# Editing a minibinder against a YARHG domain-containing protein

The target was a YARHG domain-containing protein from Alphaproteobacteria.

Target sequence: MTRFTSKLLVPFTLLMIAAGLWQVGGPGQARMEQRDDRRMQDLQNLAAYLICDAREAPQAHCGTQPRQTDRFTQEPFTISETQVCANFEQPERIAELFGAQVSNGCLALK

Starting binder: NPNPEVELLRMERYLKGVIVLAFLEKVEEVVRRVAEEDGEAAEEAEKSIKLLDEAKEFVVEVYMPD

The two are predicted to dock like this:
Amino acid sequence: MTRFTSKLLVPFTLLMIAAGLWQVGGPGQARMEQRDDRRMQDLQNLAAYLICDAREAPQAHCGTQPRQTDRFTQEPFTISETQVCANFEQPERIAELFGAQVSNGCLALK
Amino acid sequence: NPNPEVELLRMERYLKGVIVLAFLEKVEEVVRRVAEEDGEAAEEAEKSIKLLDEAKEFVVEVYMPD
Repeated sequence: MTRFTSKLLVPFTLLMIAAGLWQVGGPGQARMEQRDDRRMQDLQNLAAYLICDAREAPQAHCGTQPRQTDRFTQEPFTISETQVCANFEQPERIAELFGAQVSNGCLALK
Repeated sequence: NPNPEVELLRMERYLKGVIVLAFLEKVEEVVRRVAEEDGEAAEEAEKSIKLLDEAKEFVVEVYMPD
């Protein structure tokens, strides 16, 4: 009995690891979502800083200037007078979650 | 000035990571018990524990980054 089950221990372990990871959506999907969530946060911080800086009170209350590049690819965010944009891996997910704030990977500054 | 919606998504992913780690630790407990009861299972149990340790490190890296 136990000898037979001992030969199944590694296959059992692999199945349990796979089952645990599938319950949370899988590691590849999780990494893409993590990167895009961080991109969204970085883009929001940049937009907030630029809006604050454009007002008559661009003092220490605007904080330290945030990063202007994608932390994963080193690609610069696109910055214009009206919007800031990032290159999202899953732009449809970002639009679904933040739709009122984001259009085509861009946040409005006005 | 972090967006609360983004912070909630981070917390959700982190909690999923905690749940998976707890599950993998329970699997490890089962594997260790089998190895204690059956000396012939010791070599396969060592392989299983190594796989579990690698999986836990992966979960921390992917779901629970700083």

All structures and changes in binding described here were computed, not measured.

## Serine in place of Asn3

With serine in place of binder Asn3, predicted binding was about level with the starting design, which remained the best design so far. Both polar side chains hydrogen-bonded to target Gln44 from the N-terminal loop. Only asparagine also packed against it, and that apparently mattered little.

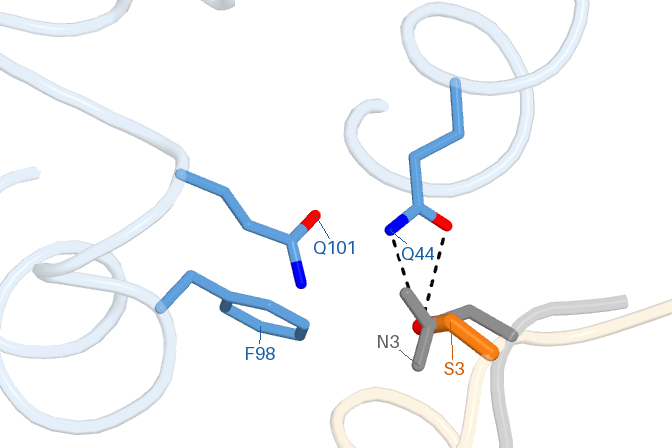
Serine in place of Asn3 near target Gln44, Phe98 and Gln101, with the old side chain gray, the new one orange and target residues blue. Each close-up shows one of several predicted models, with close polar atoms joined by dashes; a bond that most other predictions lack is treated as absent in the text.

## Histidine in place of Ser48, tyrosine in place of Phe58

This variant was predicted to bind far more weakly and was dropped. In the binder's second helix, Ser48 had hydrogen-bonded to target Thr13 and the Leu9 backbone, while Phe58 lay against target Pro27 and Arg31. Histidine may have been too bulky, but the variant could not be placed reliably, and either edit could have been responsible.

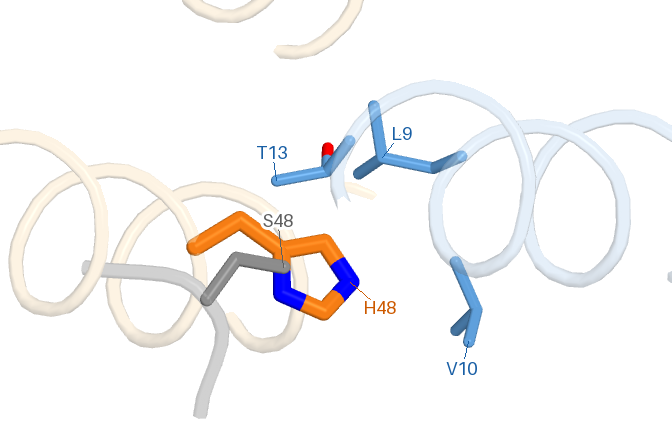
Histidine in place of Ser48, with target Leu9, Val10 and Thr13.

## Glutamine in place of Glu5, proline in place of Glu7

These first-helix edits probably left the binder holding on just as tightly, and were not kept. Glutamine gave up Glu5's hydrogen bond to target Gln101 and most of its packing on target Phe98, suggesting that neither was essential. Binder position 7 went from grazing target Gln41 to having no lasting contact.

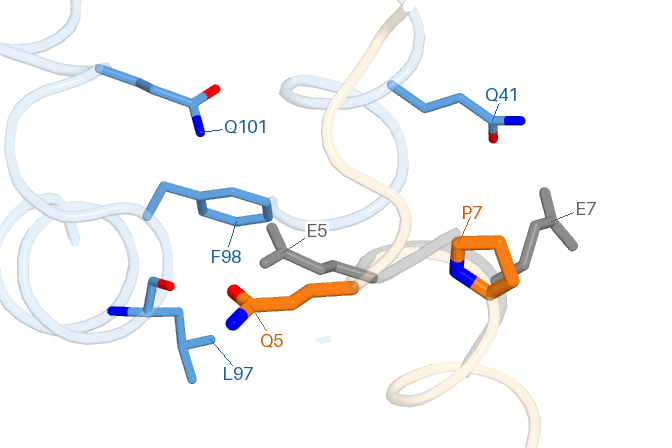
Glutamine in place of Glu5 and proline in place of Glu7, with target Gln41, Leu97, Phe98 and Gln101.

## Alanine in place of Leu9

Following this edit, the predicted complex was far more stable, and the variant became the best design so far. Binder Leu9 had packed against target Phe98, whereas alanine only brushed target Asp37 and Arg93. Meanwhile, binder Val6, Arg13 and Val30 gained packing on target Asp37, Ala30 and Phe12, respectively. The smaller side chain plausibly let the first helix settle closer.

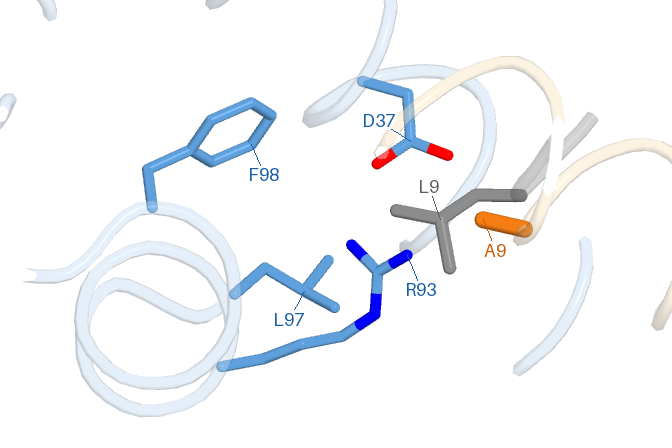
Alanine in place of Leu9, with target Asp37, Arg93, Leu97 and Phe98.

## Threonine in place of Val30, isoleucine in place of Tyr63

With both edits, the binder was expected to hold much more loosely, so neither was kept. The more polar threonine lost Val30's contact with target Phe12. Isoleucine still packed on target Val24 and Ala30 and made a backbone hydrogen bond to Gln34, but lacked tyrosine's contact with Pro27 and hydrogen bond to the Gly26 backbone. Losses at either site could have contributed.

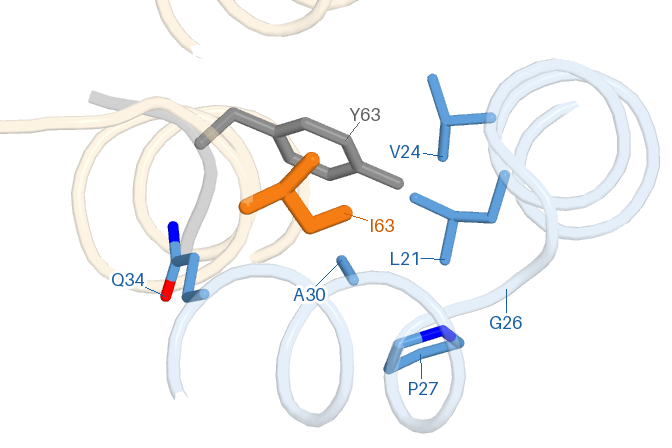
Isoleucine in place of Tyr63, with target Leu21, Val24, Gly26, Pro27, Ala30 and Gln34.

## Arginine in place of Ser48, leucine in place of Val62

Predicted binding strength fell far below that of the best design so far, and the variant was discarded. No dependable binding arrangement emerged. Arginine may not have fitted where serine bonded to target Leu9 and Thr13, though leucine also added bulk where valine met target Pro27 and Arg31.

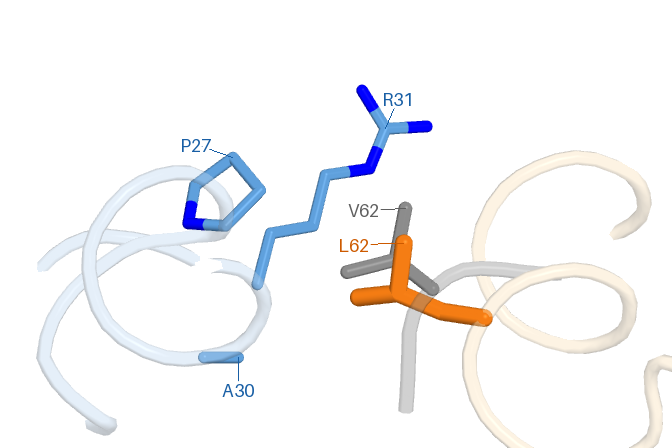
Leucine in place of Val62, laid onto the earlier design's pose, with target Pro27, Ala30 and Arg31.

## Alanine in place of Val6

Here the modelled bond with the target was weaker, so valine stayed. Binder Val6 had packed against target Asp37, Gln41 and Phe98, but alanine reached only Phe98. Binder Asn3 and Glu5 picked up contacts nearby, which apparently did not make up for the lost hydrophobic bulk.

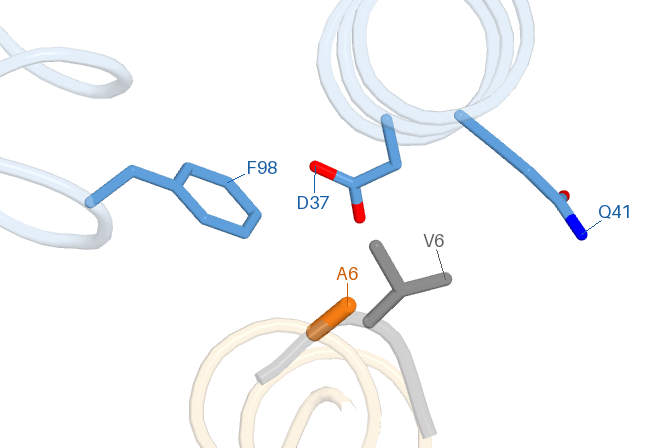
Alanine in place of Val6, with target Asp37, Gln41 and Phe98.

## Isoleucine in place of Val31, phenylalanine in place of Val62

This pair probably left the binder attached far less tightly, and was rejected. Binder Val31 had rested on target Leu9, and Val62 on target Pro27 and Arg31. The variant's position on the target was uncertain. Crowding at binder position 62 would fit both this result and the leucine one, but neither edit was tested alone.

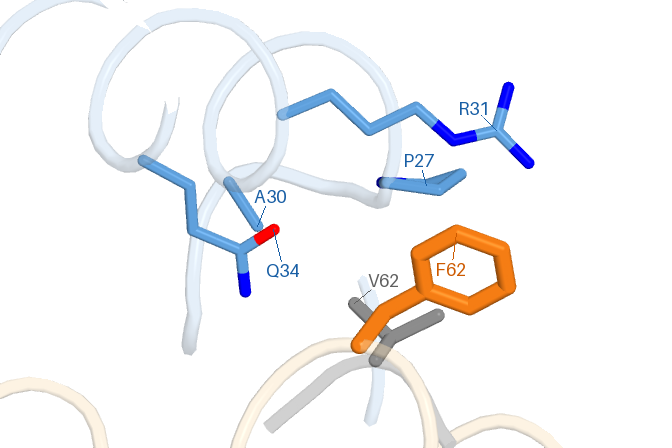
Phenylalanine in place of Val62, with target Pro27, Ala30, Arg31 and Gln34.

## Glutamine in place of Asn1, threonine in place of Asn3

After these edits, the computed complex was about equally stable, and the best design so far stood. Binder position 1 only skimmed the target before and after. Threonine lost the hydrogen bond to target Gln44, while binder Glu5 gained one to target Gln101. The N-terminal loop again seemed tolerant.

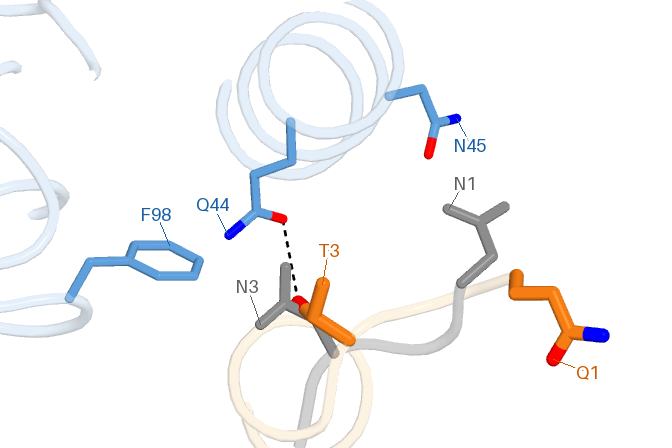
Glutamine in place of Asn1 and threonine in place of Asn3, with target Gln44, Asn45 and Phe98.

## Isoleucine in place of Val34

With this edit, the binder was predicted to bind much as before, and valine was retained. Both branched hydrophobic side chains packed on target Leu9 from the end of the first helix. The extra carbon found no new partner, and binder Val30 lost contact with target Phe12.

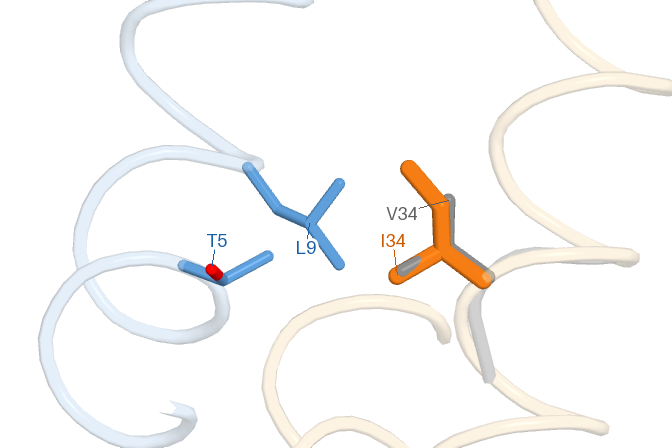
Isoleucine in place of Val34, with target Thr5 and Leu9.

## Histidine in place of Phe23, threonine in place of Val59

Predicted binding strength rose, making this the best design so far. Binder Phe23 had packed on target Met16 and Gly20. Histidine kept the Gly20 contact and hydrogen-bonded to the Met16 backbone, which phenylalanine's ring cannot do. Threonine, like valine, only grazed target Leu21. Binder Ile19 and Val20 also gained packing on target Val24 and Leu21. The hydrogen bond was a plausible contributor, though the edits were never separated.

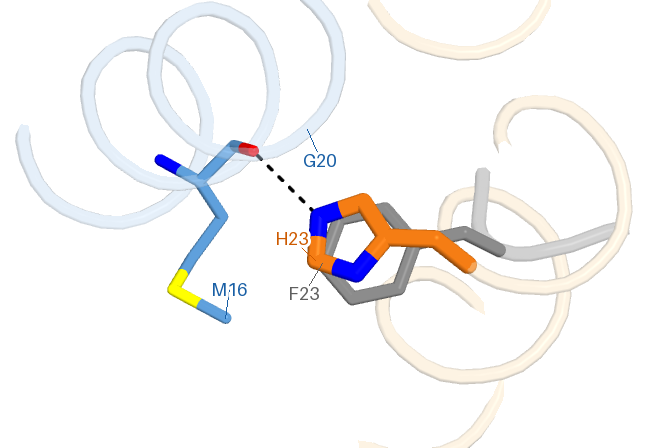
Histidine in place of Phe23, with target Met16 and Gly20.

## Valine in place of Ala9

In this variant, the modelled bond was far weaker, so alanine stayed. Valine packed against target Asp37 and Leu97, but binder Glu5, Val6 and Arg13 lost packing on target Leu97, Asp37 and Glu33, respectively. As with leucine, a larger side chain seemed to gain contacts at its neighbours' expense.

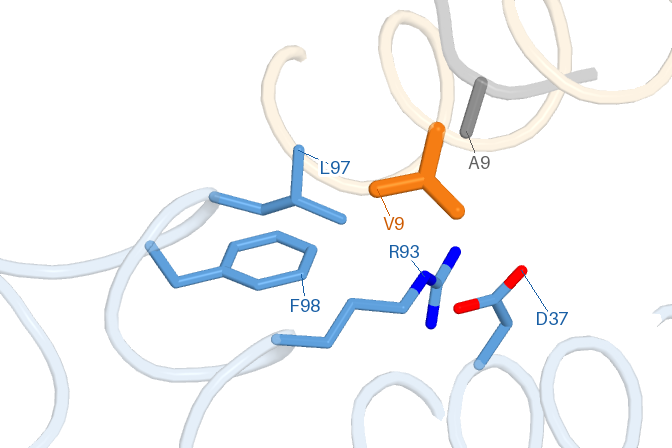
Valine in place of Ala9, with target Asp37, Arg93, Leu97 and Phe98.

## Histidine in place of Ala41, tryptophan in place of Thr59

These second-helix edits probably loosened binding greatly, and were dropped. Histidine added a hydrogen bond to target Ser6, where alanine had only packed, and tryptophan pressed against target Gly20 and Leu21. However, binder Glu5, Arg13 and Ile19 each lost a contact, so one or both bulky groups may have displaced the first helix.

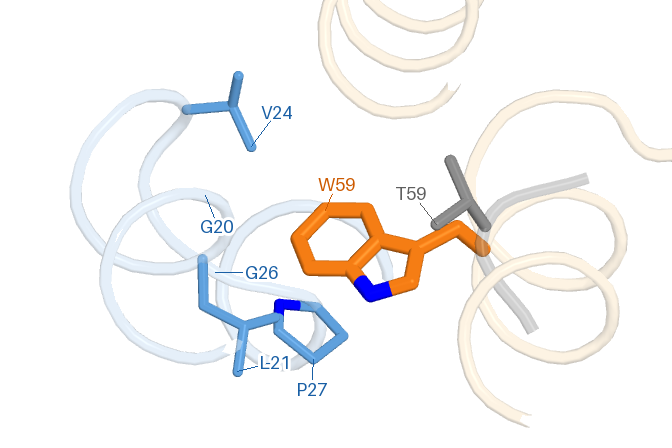
Tryptophan in place of Thr59, with target Gly20, Leu21, Val24, Gly26 and Pro27.

## Arginine in place of Val27, glycine in place of Ala45

Following these edits, the predicted complex was much less stable, and neither was kept. Arginine still packed on target Met16, and glycine, like alanine, hardly met target Leu9. Farther away, binder Asn3, Glu5 and Val6 lost contacts. The local contacts did not explain the drop, although charge beside a hydrophobic surface and glycine within a helix can both be costly.

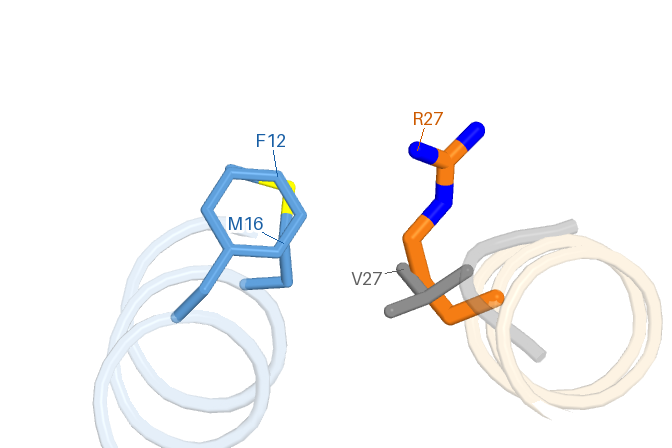
Arginine in place of Val27, with target Phe12 and Met16.

## Proline in place of Glu5, methionine in place of Ala9

With this pair, the binder was expected to hold far more loosely, and the variant was set aside. Proline kept Glu5's packing on target Phe98 but not Leu97. Methionine reached target Asp37, Leu97 and Phe98, while binder Asn3, Val6 and Arg13 lost contacts. This fitted a preference for a small residue at binder position 9, though proline may have contributed.

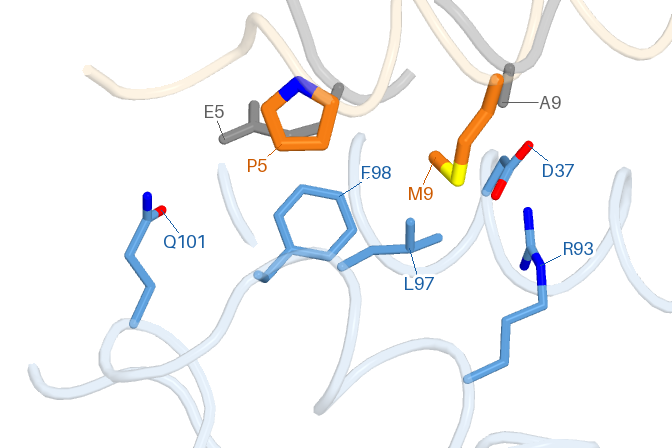
Proline in place of Glu5 and methionine in place of Ala9, with target Asp37, Arg93, Leu97, Phe98 and Gln101.

## Arginine in place of Leu51, glutamine in place of Glu61

Predicted binding was roughly level with the best design so far, which stayed unchanged. Arginine packed on target Leu14 as leucine had, presumably through the nonpolar part of its side chain. Binder Glu61 by then only brushed target Arg31, so little was lost when glutamine made no lasting contact.

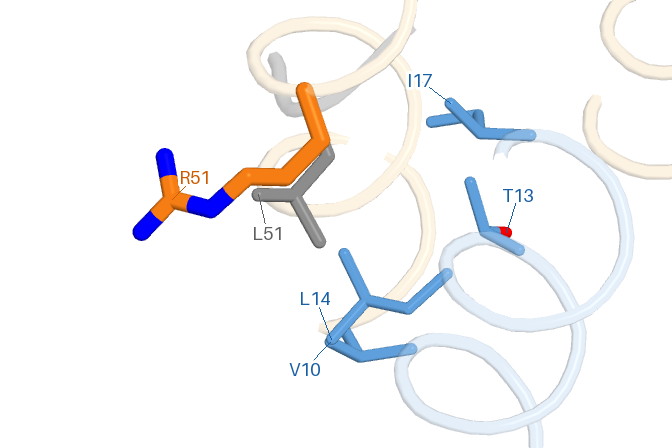
Arginine in place of Leu51, with target Val10, Thr13, Leu14 and Ile17.

## Isoleucine in place of Val6, aspartate in place of Glu40

The modelled bond was stronger in this variant, which became the best design so far. Isoleucine kept valine's partners, target Asp37, Gln41 and Phe98, and aspartate, like glutamate, only skimmed target Ser6. Fuller packing at binder position 6 would agree with the alanine result, but the contacts showed no clear cause and neither edit was isolated.

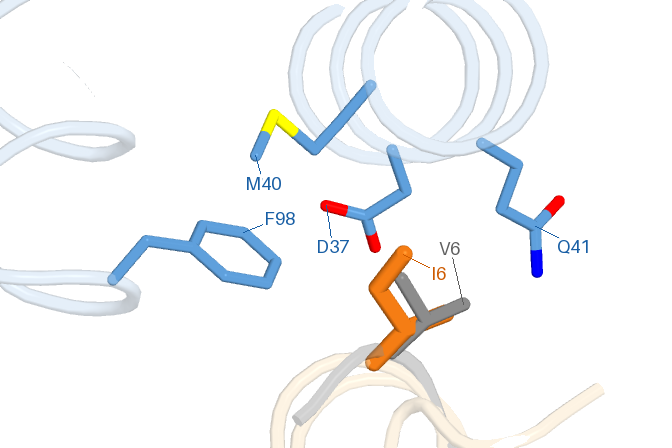
Isoleucine in place of Val6, with target Asp37, Met40, Gln41 and Phe98.

## Glutamate in place of Arg13, lysine in place of Ala41

These edits probably left the binder holding far less tightly, and were rejected. Binder Arg13 had formed salt bridges with target Glu33 and Asp37, despite lying near target Arg93. Glutamate lost both and put negative charge beside Glu33. Lysine still packed on target Ser6. Charge reversal was the likelier cause, though lysine could have shared the blame.

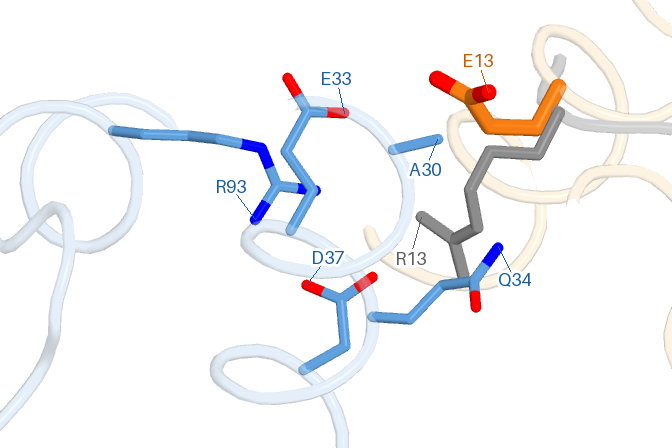
Glutamate in place of Arg13, with target Ala30, Glu33, Gln34, Asp37 and Arg93.

## The resulting design and what the predictions favor

The best design overall carried Ile6, Ala9, His23, Asp40 and Thr59, and was predicted to bind far better than the starting binder.

Final binder: NPNPEIELARMERYLKGVIVLAHLEKVEEVVRRVAEEDGDAAEEAEKSIKLLDEAKEFTVEVYMPD

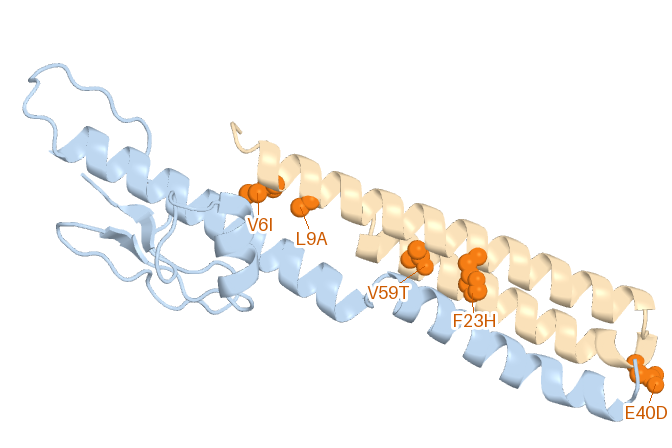
The final complex, with the target pale blue, the binder pale orange and side chains that differ from the start as orange spheres.

On the binder's first helix, the predictions favor a branched hydrophobic residue at position 6 against target Asp37, Gln41 and Phe98, with a small alanine at position 9. Less certainly, because the evidence came from paired edits, they favor arginine at 13 facing target Glu33 and Asp37, and histidine at 23 bonding to the target Met16 backbone. Hydrophobic residues from binder positions 19 to 34 covered the target's nonpolar helix between Leu9 and Val24.

On the second helix, the predictions favor keeping a small hydrogen-bonding serine at 48, valine at 62 beside target Pro27 and Arg31, and tyrosine at 63 reaching the target Gly26 backbone, again judging from paired edits. Binder positions 1, 3, 7, 34, 51 and 61 tolerated the changes tried.

Above all, the predictions argue against enlarging binder position 9 or shrinking position 6. They also caution against negative charge at 13 and extra bulk at 41, 48, 59 or 62.